User: How can an antibody grip a site where prolines and other nonpolar groups lie between a lysine and acidic side chains? The target is an (S)-ureidoglycine aminohydrolase cupin domain-containing protein.

Target: MGWGCPPSKFPWTYSSKETCYLLEGKVKVYPDGSNDFVEIGAGDLVEFPKGMSCTWEVSVAVDKHYKFE

Starting Fv: VH: EVQLVQSGAEVKKPGESLKISCKGSGYSFTNVTIGWVRQMPGKGLEWMGDIFTFDLDPYYSEKFKVQVTISADKSISTAYLQWSSLKASDTAMYYCARWLYEFGELEAYWGQGTLVTVSS VL: DIVMTQTPLSLSVTPGQPASISCRSSQSLLSSSGRSFLHWYLQKPGQSPQLLIYEASKRFEGVPDRFSGSGSGTDFTLKISRVEAEDVGVYYCMQIHQLPFTFGQGTKVEIK

Backbone model:
């Protein structure tokens, strides 16, 4: 499945486990309650656990593939 | 109806401080991005930066990063642009705008502008 | 930063005739999905900018169909099939592909 957005900032909660392959973009993902982040870029494969709440900070427009579990 | 209403025109002297406002209505102010755009007299549009209202975290264009402060107050649905010490070169029209890009939809709403004149 | 370059910077048009404005980006705005985050705005005299075209070619609600946008990658075009008196003002392209967002210099459109 594919999804994308321009630069923006928004909160997100994963209702199911998501495996994400980033085709394009630059994103910082901040888990709720943390100032730490994981930076994700083009070519990265990332797995988000079910129930994770976070904030996405997109600095370069994102295109990704994803799969729910 | 979504509206962005800015504070009125300002005439200031160099060295004075100023805080101008952009009040939103007709939408929820909790998960939006409010941007600021400068237009110098007779010149084009320049993006200055924006603020994400959920966490009140501003992002600045490098050109404006040390010149202005962007902030917001959720309780009154208002974003702010602020100078600690105005210069004559800050004379310009300042627009606020709301950009919301969700589910493939674009919303682009602009305030009416605030004219700031800085002169002795 | 992505530099947006518009040509021409000024355009005088006989009423009813077509107009064409070019916008070129210093970097590709093309995504793998084929979307280009490039917008066109019109600022009429004494007014705030208003959105005309988004994502290079999509007409915003309420915008007359004489306005059309095309292009991808680095080269984009706004066309007005028949210029009317209400179309005068300054046209800007804007990229929101990556931060910082940037505008073109503007193209002033006037009636002869």
């Amino acid at each position: 499945m594919g999804w994308g957005c321009p630069p923006s900032k928004f909160p997100w909660t994963y209702s199911s486990k998501e495996t994400c392959y980033l085709l394009e973009g630059k994103v910082k993902v901040y888990p709720d309650g943390s100032n730490d982040f994981v930076e994700i870029g083009a070519g990265d494969l990332v797995e988000f656990p079910k129930g994770m709440s976070c904030t996405w900070e997109v600095s370069v427009a994102v295109d990704k593939h994803y799969k729910f579990e | 109806e979504v509206q962005l209403v800015q504070s009125g025109a300002e005439v200031k002297k160099p060295g004075e401080s100023l805080k101008i406002s952009c009040k939103g209505s007709g939408y929820s102010f909790t998960n939006v991005t409010i941007g600021w755009v400068r237009q110098m007299p007779g010149k084009g549009l320049e993006w200055m930066g924006d603020i994400f209202t959920f966490d009140l975290d501003p992002y600045y264009s490098e050109k404006f990063k040390v010149q202005v402060t962007i902030s917001a107050d959720k309780s009154i649905s208002t974003a702010y642009l602020q100078w600690s010490s105005l210069k004559a070169s800050d004379t310009a029209m300042y627009y606020c705008a709301r950009w919301l890009y969700e589910f493939g939809e674009l919303e682009a709403y602009w305030g009416q502008g605030t004219l700031v004149t800085v002169s002795s | 930063d992505i530099v947006m370059t518009q040509t021409p910077l000024s355009l005088s048009v006989t009423p009813g005739q077509p107009a064409s404005i070019s916008c070129r980006s210093s970097q590709s705005l093309l995504s793998s999905s084929g979307r280009s985050f490039l917008h066109w705005y019109l600022q009429k005299p004494g007014q705030s900018p208003q959105l005309l075209i988004y994502e290079a070619s999509k007409r915003f609600e309420g915008v007359p169909d004489r306005f059309s946008g095309s292009g991808s990658g680095t080269d984009f075009t706004l066309k007005i099939s028949r210029v009317e008196a209400e179309d005068v003002g300054v046209y800007y392209c804007m990229q929101i592909h990556q931060l910082p967002f940037t505008f073109g210099q503007g193209t002033k459109v006037e009636i002869k």

Reply: It has to combine nonpolar packing with polar pairing. All structures and binding effects here come from computation, not experiment. With each chain numbered sequentially, heavy Asp55 and Asp57 form salt bridges to target Lys9, side chains from both chains cover target Pro6, Pro7 and Pro11, and light serines 31 to 33 hydrogen-bond to target Asp63.

User: The first trial changes heavy phenylalanine 52 to tyrosine and light isoleucine 96 to phenylalanine. Is this a weaker or stronger partner?

Reply: Stronger, by prediction, and it becomes the working design. Heavy Tyr52 rests on target Ser8 and Lys9, whereas phenylalanine covers Lys9, Phe10 and Pro11. Light Phe96 only grazes target Pro6 and Pro7. These contacts do not readily explain the gain.

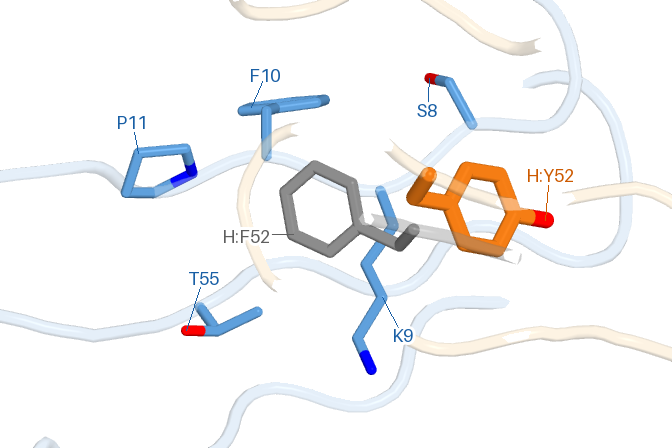
Heavy phenylalanine 52 (gray) to tyrosine (orange), with target Ser8, Lys9, Phe10 and Pro11 in blue. Here and below, any dashes link polar atoms that lie close in one sampled model; only those that persist from model to model count as bonds in the text.

User: Suppose heavy tyrosine 52 to glutamine and light phenylalanine 101 to tyrosine are present. Is this a poorer binder?

Reply: Yes, a far poorer one is predicted. The original rings lie on target Ser8 and Lys9, and on Pro7, respectively. The variant cannot be placed reliably, so its contacts are unknown.

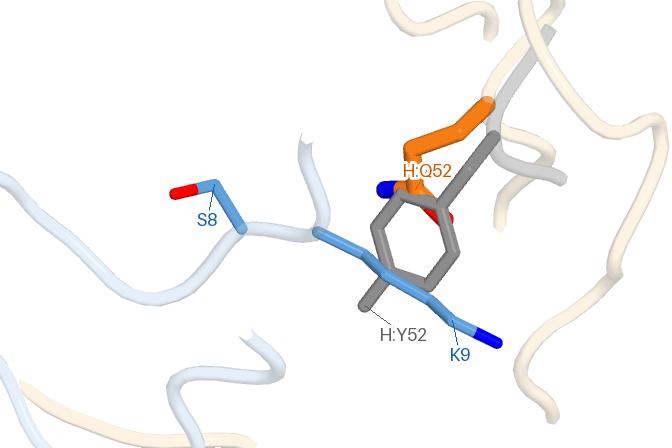
Heavy tyrosine 52 to glutamine, with target Ser8 and Lys9.

User: Does changing heavy tyrosine 52 and light serine 32 both to tryptophan cost affinity?

Reply: Yes, much predicted affinity is lost. Light Ser32 hydrogen-bonds to target Glu24 and Asp63, and heavy Tyr52 meets target Ser8 and Lys9. Tryptophan may be too bulky at either site, but no dependable structure shows this.

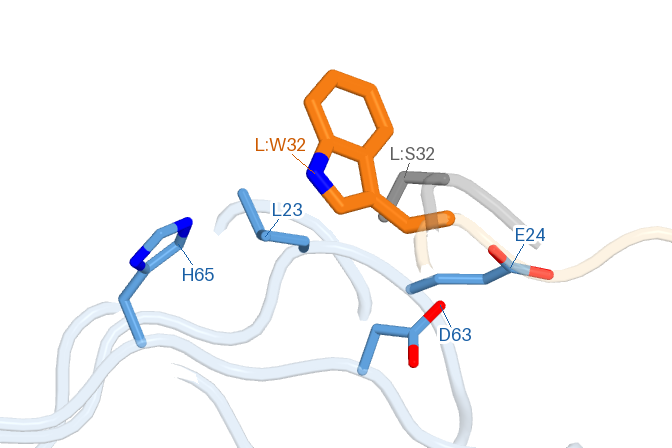
Light serine 32 to tryptophan, with target Leu23, Glu24, Asp63 and His65.

User: Do heavy aspartate 55 to glutamine and light serine 32 to tyrosine make a weaker or stronger partner?

Reply: Weaker, the prediction suggests. The binding arrangement is uncertain, but neutral glutamine cannot keep the salt bridge to target Lys9, and tyrosine may not fit where serine bonds to target Asp63.

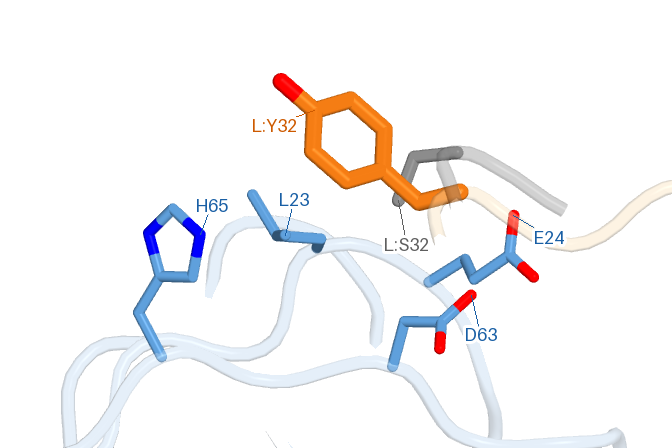
Light serine 32 to tyrosine, with target Leu23, Glu24, Asp63 and His65.

User: Suppose light serine 31 goes to leucine and light phenylalanine 37 to tryptophan. Is the binder poorer?

Reply: No, it is predicted to be far better, and both edits join the working design. Light Ser31 hardly reaches target Glu24, while leucine packs against Glu24, Ala61 and Asp63. Light Trp37 keeps target Cys5 and Pro6 but leaves Ala61. Light Ser32 switches a hydrogen bond from target Asp63 to Glu24, and light Ser33 gains one to Asp63. Fuller packing plausibly helps, though neither edit is isolated.

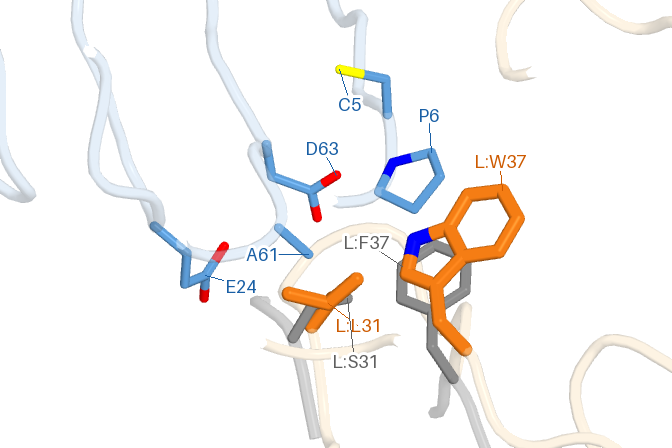
Light phenylalanine 37 to tryptophan and serine 31 to leucine, with target Cys5, Pro6, Glu24, Ala61 and Asp63.

User: Is affinity lost when light histidine 97 and light glutamine 98 both change to leucine?

Reply: Yes, the computed loss is large. Light His97 bonds backbone to backbone with target Ala61, and light Gln98 leans on target Val60. The variant has no trustworthy placement, leaving the cause open.

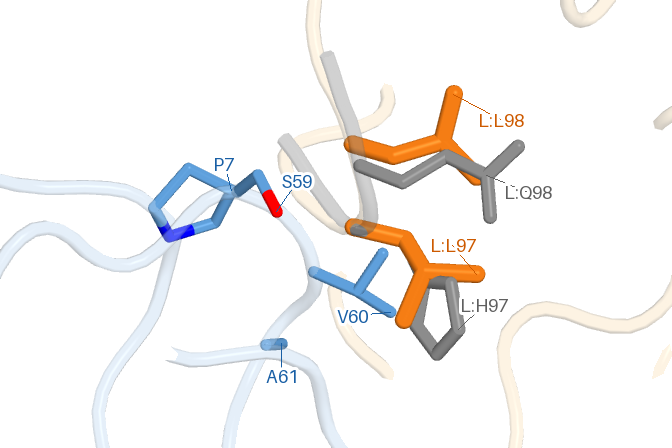
Light histidine 97 and glutamine 98 to leucine, with target Pro7, Ser59, Val60 and Ala61.

User: With heavy leucine 106 to tryptophan and light phenylalanine 96 to isoleucine, is binding weaker or stronger?

Reply: Stronger, as modelled, and the working design takes both. Light Ile96 sits against target Pro6, which phenylalanine only brushes. Heavy Tyr101 also gains target Pro6, while heavy Phe103 loses target Phe10. The fit around the proline may be better. Heavy 106 has no stable target contact either way, yet could contribute indirectly.

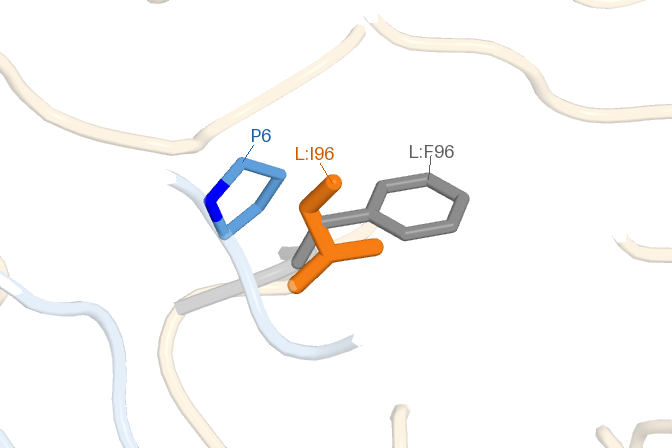
Light phenylalanine 96 to isoleucine, with target Pro6.

User: Suppose a trial has heavy phenylalanine 54 to arginine and light isoleucine 96 to leucine. Does it bind more poorly?

Reply: Yes, far more poorly in the prediction. Heavy Phe54 spans target Lys9, Phe10, Pro11 and Thr55; arginine keeps only Pro11, perhaps repelled by the lysine. Light Leu96 also loosens against target Pro6.

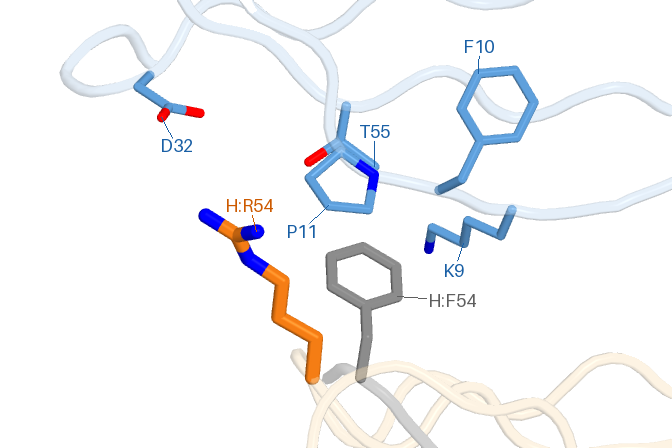
Heavy phenylalanine 54 to arginine, with target Lys9, Phe10, Pro11, Asp32 and Thr55.

User: Do heavy phenylalanine 54 to valine and light arginine 35 to asparagine reduce affinity?

Reply: No, predicted affinity is about preserved, and the working design stays unchanged. Valine retains target Lys9 and Pro11, and heavy Asn31 gains Pro11, possibly compensating for the missing ring. Light 35 gives up only a faint touch on target Gly4.

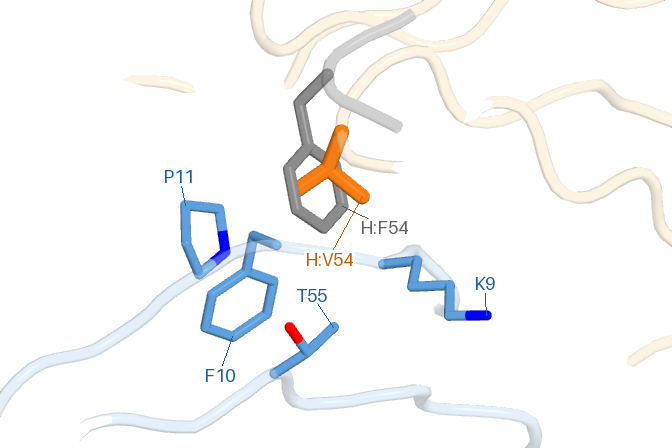
Heavy phenylalanine 54 to valine, with target Lys9, Phe10, Pro11 and Thr55.

User: Is the variant with light tryptophan 37 to phenylalanine and light isoleucine 96 to methionine weaker or stronger?

Reply: Weaker, by computation. Light Phe37 still covers target Cys5 and Pro6 and adds Ala61, but methionine merely skims Pro6, where isoleucine packs. Either the smaller ring or the more flexible chain could be responsible.

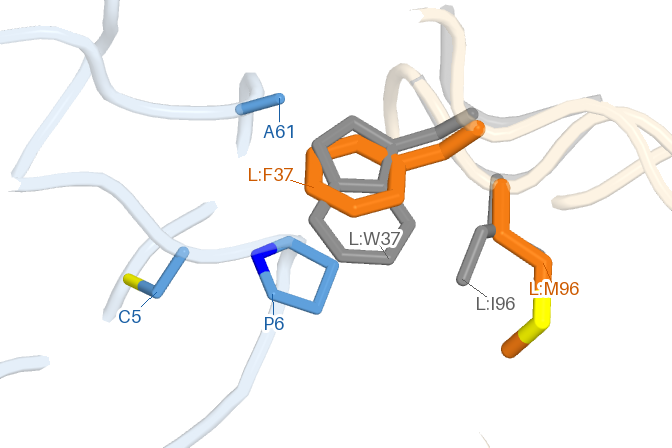
Light tryptophan 37 to phenylalanine and isoleucine 96 to methionine, with target Cys5, Pro6 and Ala61.

User: Take heavy tyrosine 52 to glutamate with light arginine 35 to leucine. Is that a poorer binder?

Reply: Yes, it is expected to be much poorer. Glutamate contacts target Lys9 and bonds to its backbone but loses Ser8. Light Leu35 finds no lasting contact, light Ser32 leaves target Leu23, and light Ser33 drops a bond to target Asp63. The new hydrogen bond seems insufficient compensation.

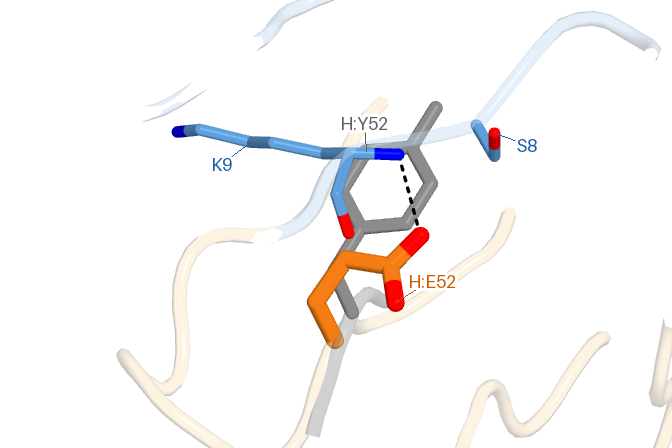
Heavy tyrosine 52 to glutamate, with target Ser8 and Lys9.

User: Does affinity fall when heavy valine 32 and heavy phenylalanine 54 both change to isoleucine?

Reply: No, computed affinity roughly holds, though neither edit is kept. Heavy Ile54 loses target Thr55 but covers Lys9, Phe10 and Pro11, suggesting that a branched hydrophobe can replace the ring. Heavy 32 makes no consistent target contact in either form.

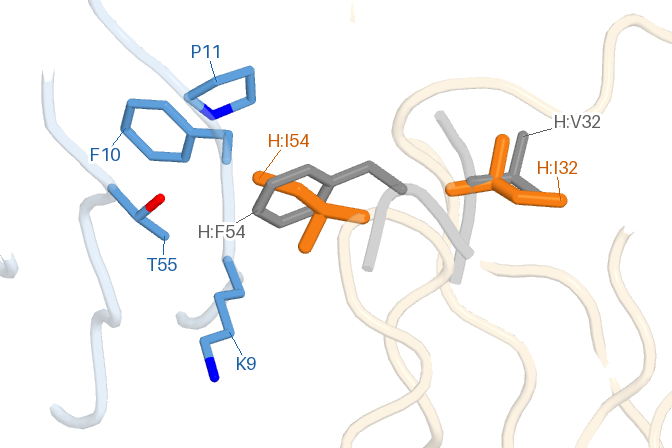
Heavy phenylalanine 54 and valine 32 to isoleucine, with target Lys9, Phe10, Pro11 and Thr55.

User: Do light glutamine 98 to aspartate and light phenylalanine 101 to tryptophan give a weaker or stronger partner?

Reply: Weaker, it appears from the model. The two positions still meet target Val60 and Pro7, respectively, so the contacts leave the decline unexplained.

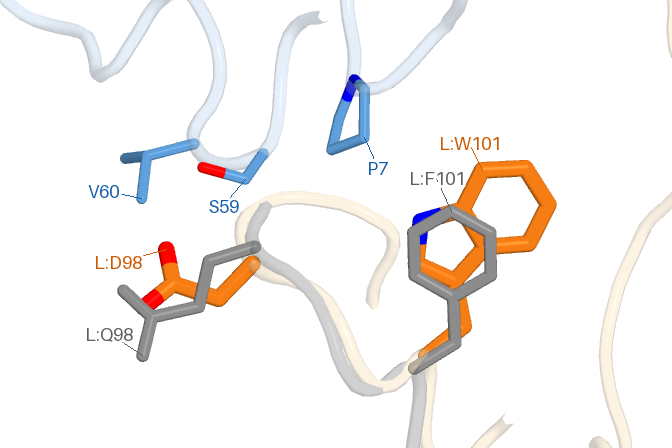
Light glutamine 98 to aspartate and phenylalanine 101 to tryptophan, with target Pro7, Ser59 and Val60.

User: Suppose heavy tyrosine 52 goes to asparagine and heavy aspartate 55 to tyrosine. Is binding poorer?

Reply: Yes, predicted binding is poorer. Asparagine trades ring packing for a bond to the backbone of target Lys9. Heavy Tyr55 forfeits the Lys9 salt bridge, covers target Lys9, Phe10, Pro11 and Thr55, and hydrogen-bonds to Thr55. Heavy Phe54 loses three of those partners, so the new ring seems mostly to displace its neighbour.

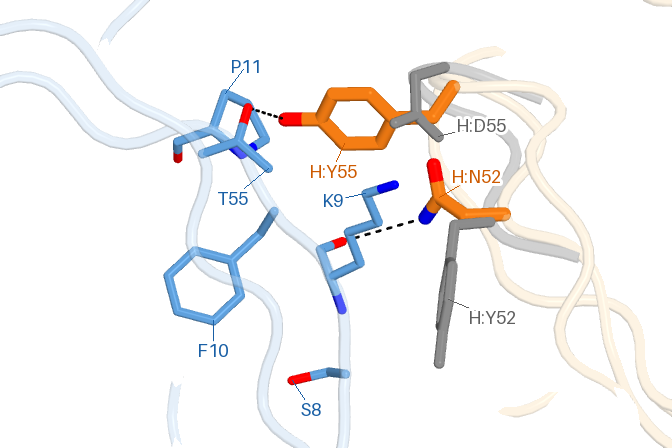
Heavy aspartate 55 to tyrosine and tyrosine 52 to asparagine, with target Ser8 through Pro11 and Thr55.

User: Does light glutamine 98 to tyrosine, with light leucine 99 to valine, lower affinity?

Reply: Yes, modelled affinity drops. Contacts with target Val60, Pro7 and Ser59 persist, including the backbone bond to Ser59, and light His97 adds packing against target Ala61. Nothing there accounts for the loss.

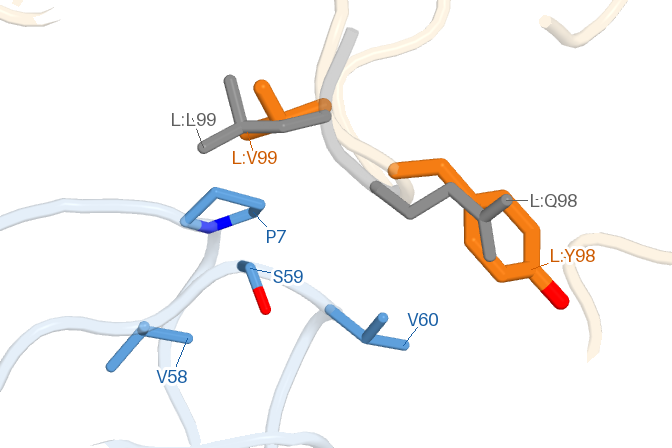
Light leucine 99 to valine and glutamine 98 to tyrosine, with target Pro7, Val58, Ser59 and Val60.

User: Is a trial of heavy asparagine 31 to valine and heavy phenylalanine 54 to alanine weaker or stronger?

Reply: Far weaker, by prediction. Valine firms up a marginal contact with target Pro11, but alanine keeps none of the ring's contacts, and heavy Tyr52 loses target Ser8. A methyl group is probably too short to cover this patch.

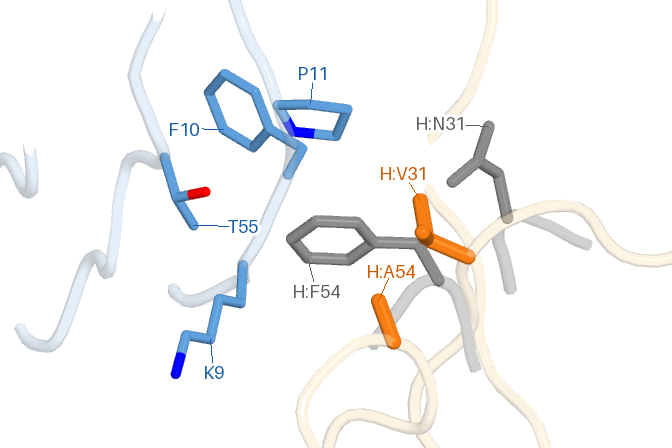
Heavy phenylalanine 54 to alanine and asparagine 31 to valine, with target Lys9, Phe10, Pro11 and Thr55.

User: Given heavy phenylalanine 54 to tyrosine and light serine 32 to asparagine, is the binder poorer?

Reply: Yes, it is computed to be poorer. Tyrosine hydrogen-bonds to target Thr55 but leaves Lys9 and Phe10. Asparagine keeps the backbone bonds yet loses serine's additional bond to target Glu24. Either loss could matter.

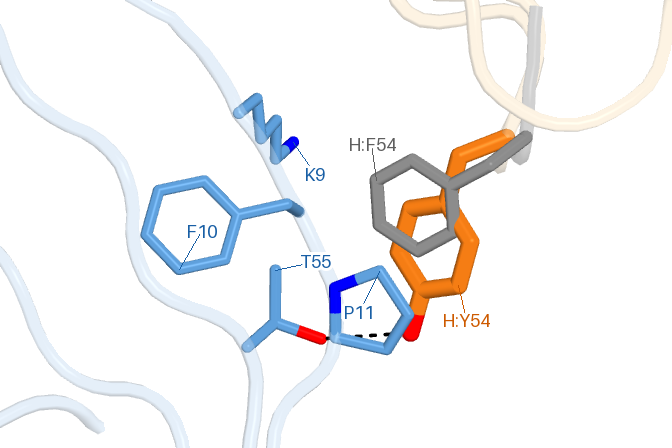
Heavy phenylalanine 54 to tyrosine, with target Lys9, Phe10, Pro11 and Thr55.

User: Is affinity lost with light serine 32 to glutamate and light tryptophan 37 to leucine?

Reply: Yes, predicted affinity falls sharply. Glutamate loses the bonds to target Glu24, plausibly through charge repulsion. Leucine gives up target Cys5 and Pro6 and scarcely reaches Ala61, which light Leu31 also stops covering.

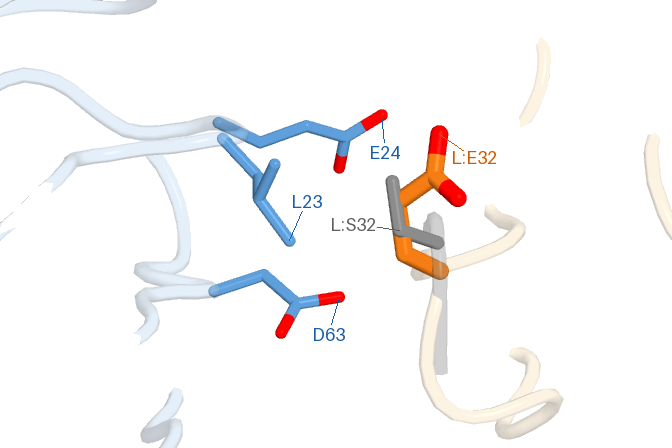
Light serine 32 to glutamate, with target Leu23, Glu24 and Asp63.

User: Which design is best overall?

Reply: The working design from the seventh trial, predicted to bind far better than the start. It differs by heavy Tyr52 and Trp106 and light Leu31 and Trp37.

Its sequence: VH: EVQLVQSGAEVKKPGESLKISCKGSGYSFTNVTIGWVRQMPGKGLEWMGDIYTFDLDPYYSEKFKVQVTISADKSISTAYLQWSSLKASDTAMYYCARWLYEFGEWEAYWGQGTLVTVSS VL: DIVMTQTPLSLSVTPGQPASISCRSSQSLLLSSGRSWLHWYLQKPGQSPQLLIYEASKRFEGVPDRFSGSGSGTDFTLKISRVEAEDVGVYYCMQIHQLPFTFGQGTKVEIK

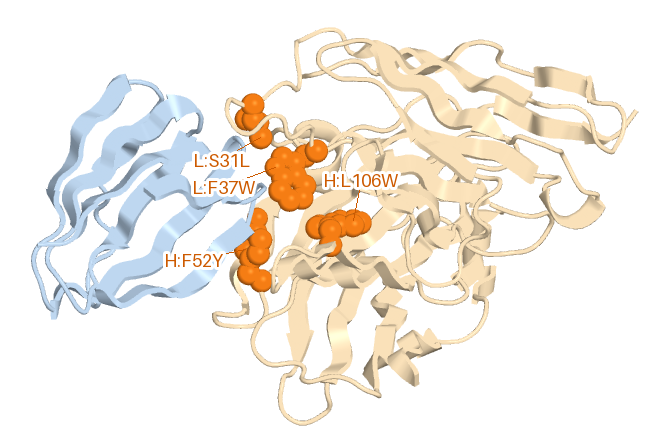
The whole final complex, with the target pale blue, the binder pale orange and side chains that differ from the start as orange spheres.

User: What does this target want from a binder?

Reply: The edits come in pairs, so preferences at single positions are inferences. The predictions favor nonpolar cover for target Cys5, Pro6 and Pro7, supplied by light Trp37, Ile96, Leu99 and Phe101 and heavy Tyr101. Backbone bonds from light 97 and 99 hold target Ala61 and Ser59, with light Gln98 on the Val60 between them.

Around target Lys9 and Pro11, they favor tyrosine at heavy 52, a hydrophobe such as phenylalanine, isoleucine or valine at heavy 54, and the salt bridges of heavy Asp55 and Asp57, although Asp57 is never varied and lies near target Glu57. Beside target Glu24 and Asp63, they favor leucine at light 31 followed by small hydrogen-bonding serines.

The predictions argue against bulky or acidic residues at light 32, leucine at light 37, leucine or methionine at light 96, tryptophan or nonaromatic polar residues at heavy 52, and alanine or arginine at heavy 54. They also disfavor trading established packing or a salt bridge for a new hydrogen bond.